# Fitting a nanobody to a DUF3768 protein

The starting design is a nanobody that sits across a helix and a neighbouring strand of its target, a DUF3768 domain-containing protein from the Rhizobium/Agrobacterium group. All structures and outcomes here are computed, and none has been measured.

Target sequence: MEKVVDPKIFRIRYLNDELRTEGSCRNGRVVAAGRLAQEHEKIGAVAAAVAAFDEWSDGDDPYGEHDFGKLDVDGEAVIWKIDYFSLDELHGSDHPEDPNVTVRILTLMFAEDY

Starting nanobody: QVQLVESGGGLVQAGGSLRLSCAASGLTDSIYGNGWFRQAPGKEREFVAAIGRDGSTAYADSVKGRFTISRDNSKNTQYLQMNSLKPEDTAVYYCAALSIEEEEEVELQWYWGQGTQVTVSS

Residues are numbered sequentially along each chain, without an antibody numbering scheme. In the nanobody's third binding loop, CDR3, Val106 and Leu108 form backbone hydrogen bonds with target strand residues Ala32 and Val30. Binder Tyr32, Leu98 and Ile100 gather around His40 and Ile43 on the target helix, while framework residues Phe37 and Phe47 cover alanines farther along it.

Each variant is compared with the working design, the best so far, and its replacements are kept only if it ranks better.

## 1. Gly33Met

Q: What does Gly33Met do in CDR1?

A: The ranking is essentially unchanged, so glycine stays. Glycine only grazes target Gly44, whereas methionine rests against both Gly44 and Ala48. Binder Asp54 loses its contact with target Glu41, which may offset the gain.

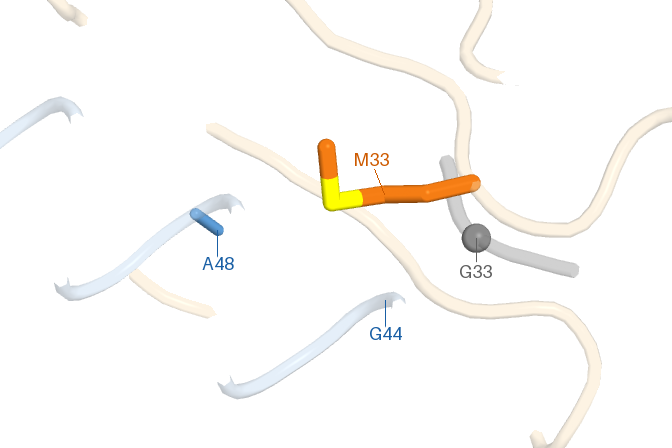
Gly33Met beside target Gly44 and Ala48, with the old residue gray, the new one orange and the target blue. In every panel, a dashed line is a polar contact in that particular model; the text follows the consensus of the predictions, so the two can differ.

## 2. Ser99Leu/Trp110Tyr

Q: How does Ser99Leu/Trp110Tyr fare in CDR3?

A: It comes out ahead in the prediction and becomes the working design. Tryptophan lies against target Gly23 and Ala47, and the smaller tyrosine against Glu22, Gly23 and Val30. Binder position 99 makes no lasting contact either way. Tyrosine may fit this patch better, but the two replacements are not tested separately.

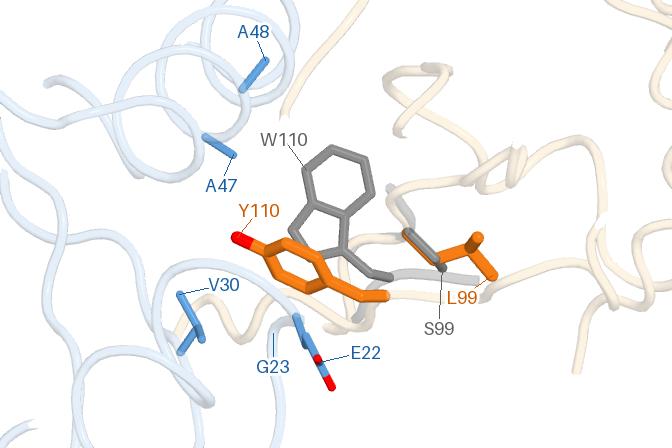
Ser99Leu/Trp110Tyr with target Glu22, Gly23, Val30 and Ala47.

## 3. Leu108Arg

Q: What happens with Leu108Arg in CDR3?

A: Predicted affinity decreases sharply, and the nanobody has no reliable placement. Besides its backbone bond, leucine nestles against target Val30, Val31 and Ile43. Such a greasy patch probably offers little to compensate for burying arginine's charge.

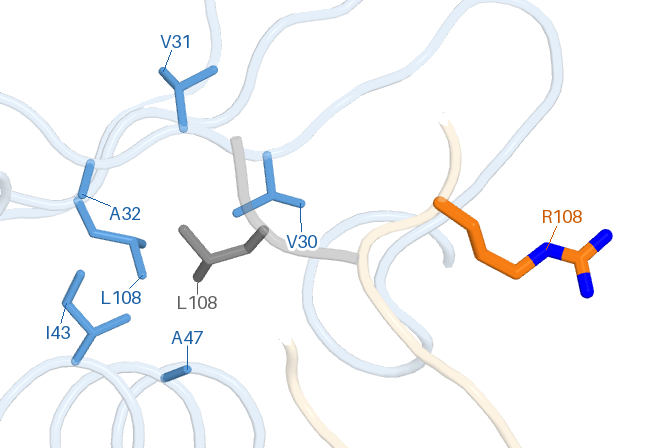
Leu108Arg laid onto the working design's pose, near target Val30, Val31 and Ile43.

## 4. Glu107Asp/Leu108Gly

Q: And if two CDR3 neighbours shrink, as in Glu107Asp/Leu108Gly?

A: The variant ranks far worse, with no dependable binding geometry. In the working design, Glu107 leans on target Arg29. Aspartate has less reach, while glycine removes leucine's hydrophobic side chain and may loosen the backbone that pairs with the target strand.

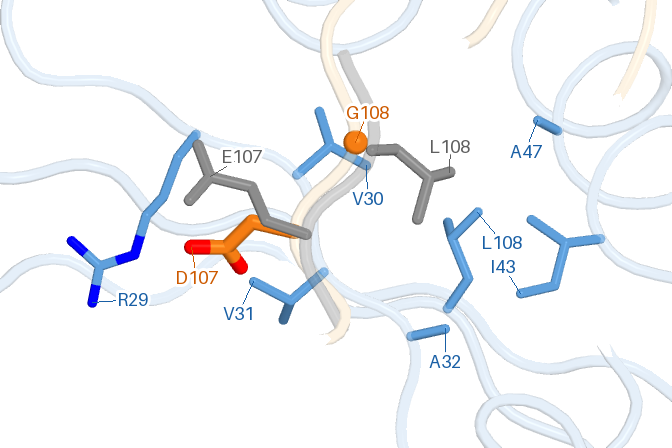
Glu107Asp/Leu108Gly overlaid on the working design's pose, with target Arg29, Val30 and Ile43.

## 5. Leu108Phe

Q: How does an aromatic replacement, Leu108Phe, compare?

A: It is far inferior by the score, and its position on the target is uncertain. Hydrophobicity alone seems insufficient here: the space between target Val30 and Ile43 may suit branched leucine better than a broad, rigid ring.

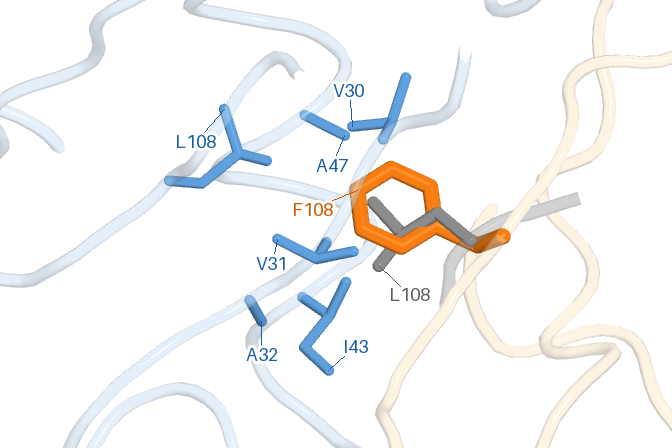
Leu108Phe among target Val30, Val31 and Ile43.

## 6. Gly33Glu/Asp54Asn/Val106Trp/Tyr110Phe

Q: What comes of changing all three loops with Gly33Glu/Asp54Asn/Val106Trp/Tyr110Phe?

A: The variant falls far behind in the prediction and yields no trustworthy complex. Tryptophan may crowd target Ala32 and Ala37, where valine fits, and glutamate would bring a charge close to target Gly44. No single replacement can be blamed.

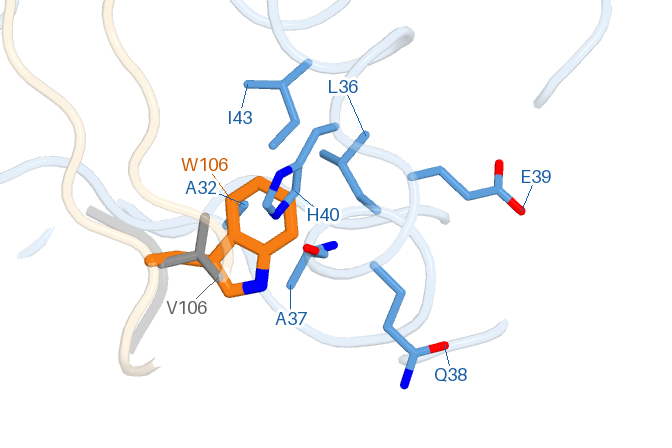
Val106Trp superimposed on the working design's pose, near target Ala32, Ala37 and His40.

## 7. Tyr32Phe/Gly33Lys/Glu105Leu/Glu107Met

Q: Where does Tyr32Phe/Gly33Lys/Glu105Leu/Glu107Met, spanning CDR1 and CDR3, rank?

A: It ranks much worse and cannot be placed with confidence. Both glutamates meet target Arg29 in the working design, Glu105 through a salt bridge that neutral side chains cannot make. That loss may matter, as may adding lysine near target Gly44 or removing a hydroxyl from the ring beside target His40.

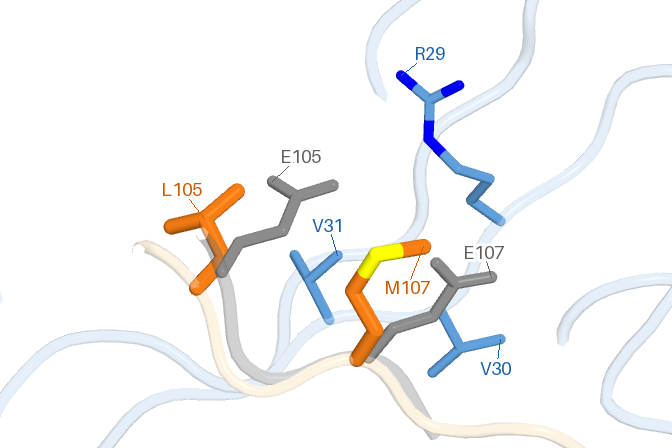
Glu105Leu/Glu107Met alongside target Arg29, Val30 and Val31.

## 8. Leu98Val/Val106Phe

Q: What is the effect of redistributing CDR3's bulk through Leu98Val/Val106Phe?

A: There is a large decrease in predicted affinity. The shorter Val98 only brushes target Ile43, which leucine sits against. Phe106 keeps the backbone bond to target Ala32, but its packing shifts from Ala32 and Ala37 to Ala37 and His40. Either change could loosen the fit.

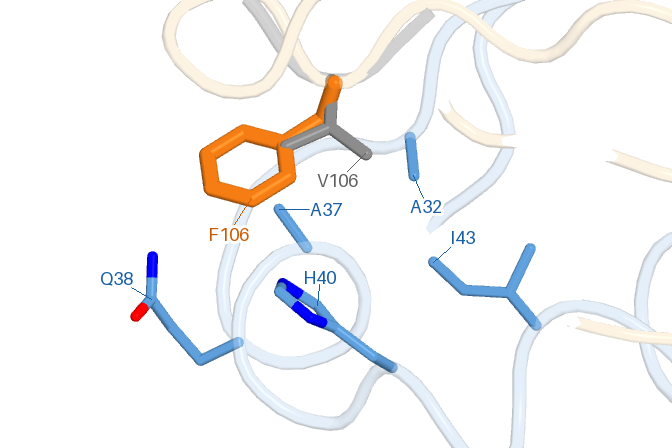
Val106Phe with target Ala32, Ala37 and His40.

## 9. Tyr110Asn

Q: How does CDR3 respond to Tyr110Asn?

A: The variant is greatly inferior by the score, with no well-defined pose. Tyrosine spans target Glu22, Gly23 and Val30, a surface that small, polar asparagine probably cannot cover.

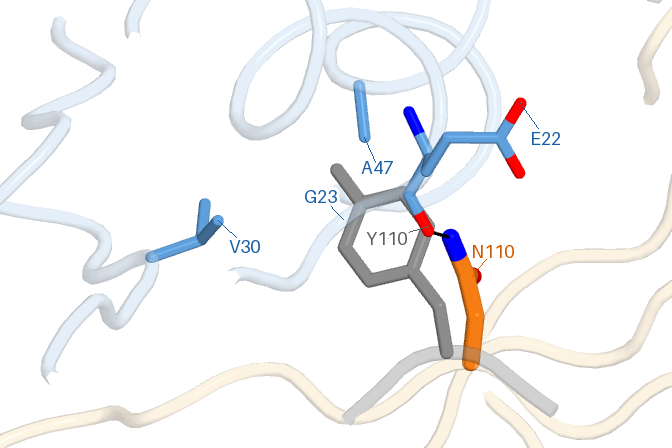
Tyr110Asn near target Glu22, Gly23 and Val30.

## 10. Tyr32Leu/Asn34Arg/Ala58Leu

Q: What does Tyr32Leu/Asn34Arg/Ala58Leu do in CDR1 and CDR2?

A: Predicted affinity increases, and all three replacements are kept. Binder position 32 trades target His40 for Ile43, a natural partner for leucine. Leu58 reaches target Ala48 and Ala49, where alanine has no stable contact, while neither residue at binder position 34 engages the target steadily. Added hydrophobic cover on the helix plausibly explains the joint gain, although a few CDR3 contacts lapse.

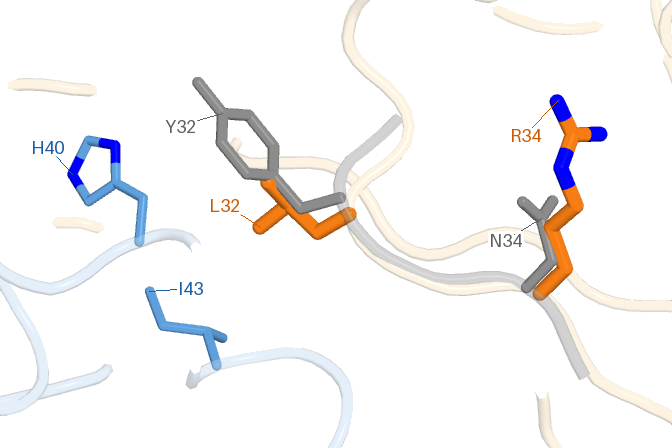
Tyr32Leu/Asn34Arg with target His40 and Ile43.

## 11. Gly33Met

Q: How does Gly33Met fare in this working design?

A: This time it ranks better and is carried forward. Glycine has no persistent contact here, and methionine again covers target Gly44 and Ala48, while binder Phe47 lets go of target Ala48 and binder Leu98 of target Ile43. Methionine makes the same contacts as in variant 1, so its value seems to depend on the surrounding replacements.

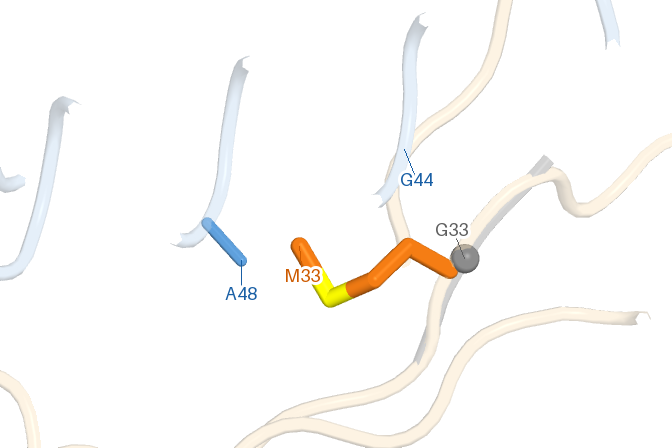
Gly33Met next to target Gly44 and Ala48.

## 12. Leu32Asp/Glu105Pro/Gln109Asp/Tyr110Arg

Q: What follows from Leu32Asp/Glu105Pro/Gln109Asp/Tyr110Arg in CDR1 and CDR3?

A: It comes out far behind in the prediction. Asp32 gives up leucine's contact with target Ile43, and binder positions 105 and 109 lose their faint contacts. Arg110 gains a hydrogen bond to the backbone of target Thr21, apparently too little to compensate.

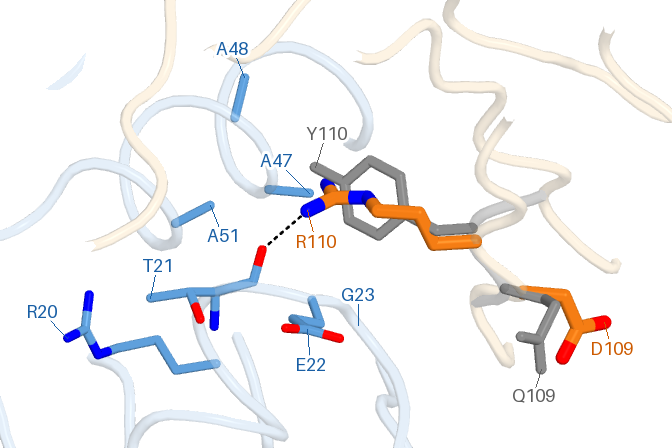
Gln109Asp/Tyr110Arg near target Thr21, Glu22 and Gly23.

## 13. Ile100Leu

Q: What does swapping isomers with Ile100Leu do in CDR3?

A: Predicted affinity decreases. Isoleucine presses against target His40, but leucine only skims it, perhaps because it branches farther from the backbone. Binder Phe47 also takes over from Met33 at target Ala48.

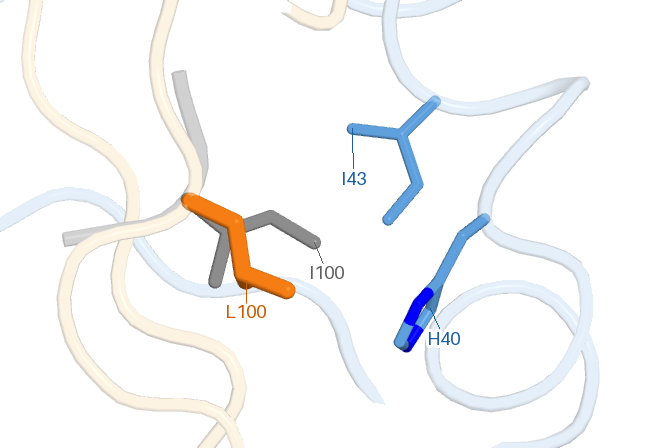
Ile100Leu beside target His40 and Ile43.

## 14. Gly52Ala/Thr57Ile/Ile100Leu/Glu101Ile

Q: How does Gly52Ala/Thr57Ile/Ile100Leu/Glu101Ile, across CDR2 and CDR3, compare?

A: It is superior by the score and becomes the working design. Binder Ala52 settles against target Gly44 and Ala45, contacts glycine lacks, and this time Leu100 holds on to target His40. Binder positions 57 and 101 have no consistent contact before or after. The new methyl group may fill a gap, though its share is not isolated. The gain comes despite binder Asp54 nearing the like-charged target Asp74.

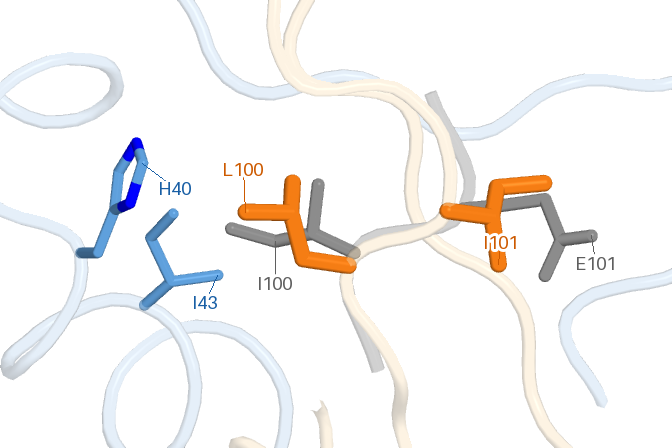
Ile100Leu/Glu101Ile with target His40 and Ile43.

## 15. Leu32Ile/Met33Leu/Asp54Tyr

Q: What happens with Leu32Ile/Met33Leu/Asp54Tyr in CDR1 and CDR2?

A: The variant ranks far worse. Ile32 and Leu33 retain their predecessors' partners on the helix, and Tyr54 exchanges the repulsion from target Asp74 for contact with target Glu41. Binder Ala52 loses target Ala45, but the contacts do not explain so large a drop.

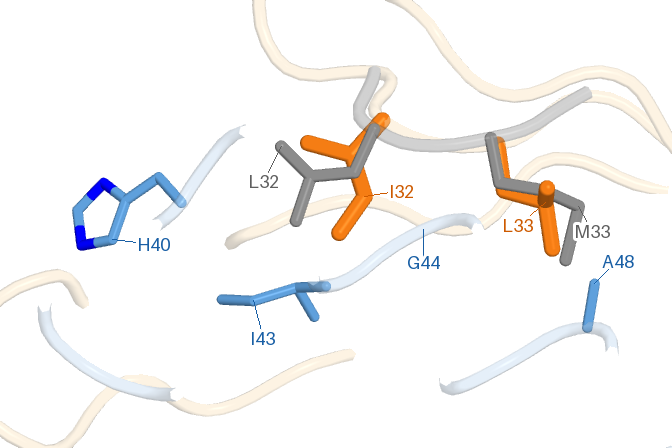
Leu32Ile/Met33Leu against target Ile43, Gly44 and Ala48.

## 16. Ala50Phe/Leu58Phe/Leu108Thr/Tyr110Trp

Q: What is the effect of Ala50Phe/Leu58Phe/Leu108Thr/Tyr110Trp in CDR2 and CDR3?

A: Predicted affinity decreases steeply. Thr108 keeps the backbone bond but loses leucine's packing against target Val30 and Ile43. Phe58 shifts from target Ala48 and Ala49 to Ala45 and Asp74, while Phe50 and Trp110 both reach target Ala48. The lost leucine is a likely contributor, and the added bulk may also crowd the helix.

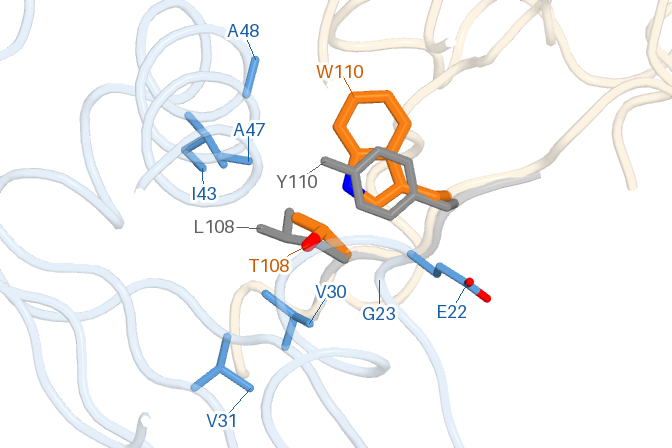
Leu108Thr/Tyr110Trp with target Glu22, Val30, Ile43 and Ala48.

## What this target wants

The best design is variant 14, which ranks far better than the start and has a confidently predicted interface. It carries Tyr32Leu/Gly33Met/Asn34Arg/Gly52Ala/Thr57Ile/Ala58Leu/Ser99Leu/Ile100Leu/Glu101Ile/Trp110Tyr.

Final nanobody: QVQLVESGGGLVQAGGSLRLSCAASGLTDSILMRGWFRQAPGKEREFVAAIARDGSILYADSVKGRFTISRDNSKNTQYLQMNSLKPEDTAVYYCAALLLIEEEEVELQYYWGQGTQVTVSS

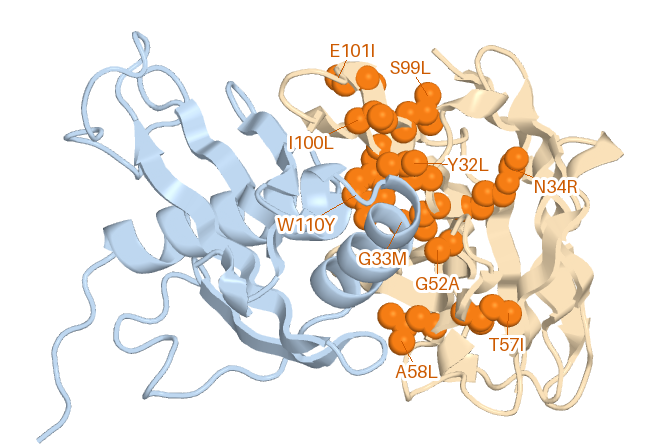
The final complex, with the target pale blue, the binder pale orange and side chains that differ from the start as orange spheres.

The predictions favor a CDR3 that pairs with the target strand through binder Val106 and Leu108. Leucine at 108 is the clearest preference, since every variant replacing it ranks far worse. Nearby, they favor an aromatic Tyr110 over target Glu22 and Gly23 and, less certainly, Glu107 beside target Arg29.

Along the target helix, rich in small residues, they favor nonpolar side chains of modest bulk. Binder Leu32, Met33, Ala52, Leu58 and Leu100 cover the stretch from target His40 to Ala49, and framework Phe37 and Phe47 extend that cover.

The changes to avoid appear to be new charges facing these nonpolar surfaces, large rings at binder positions 106 and 108, and a small polar residue at 110. Several of these preferences rest on grouped replacements, and as Gly33Met shows, a replacement's predicted value can change with the rest of the design.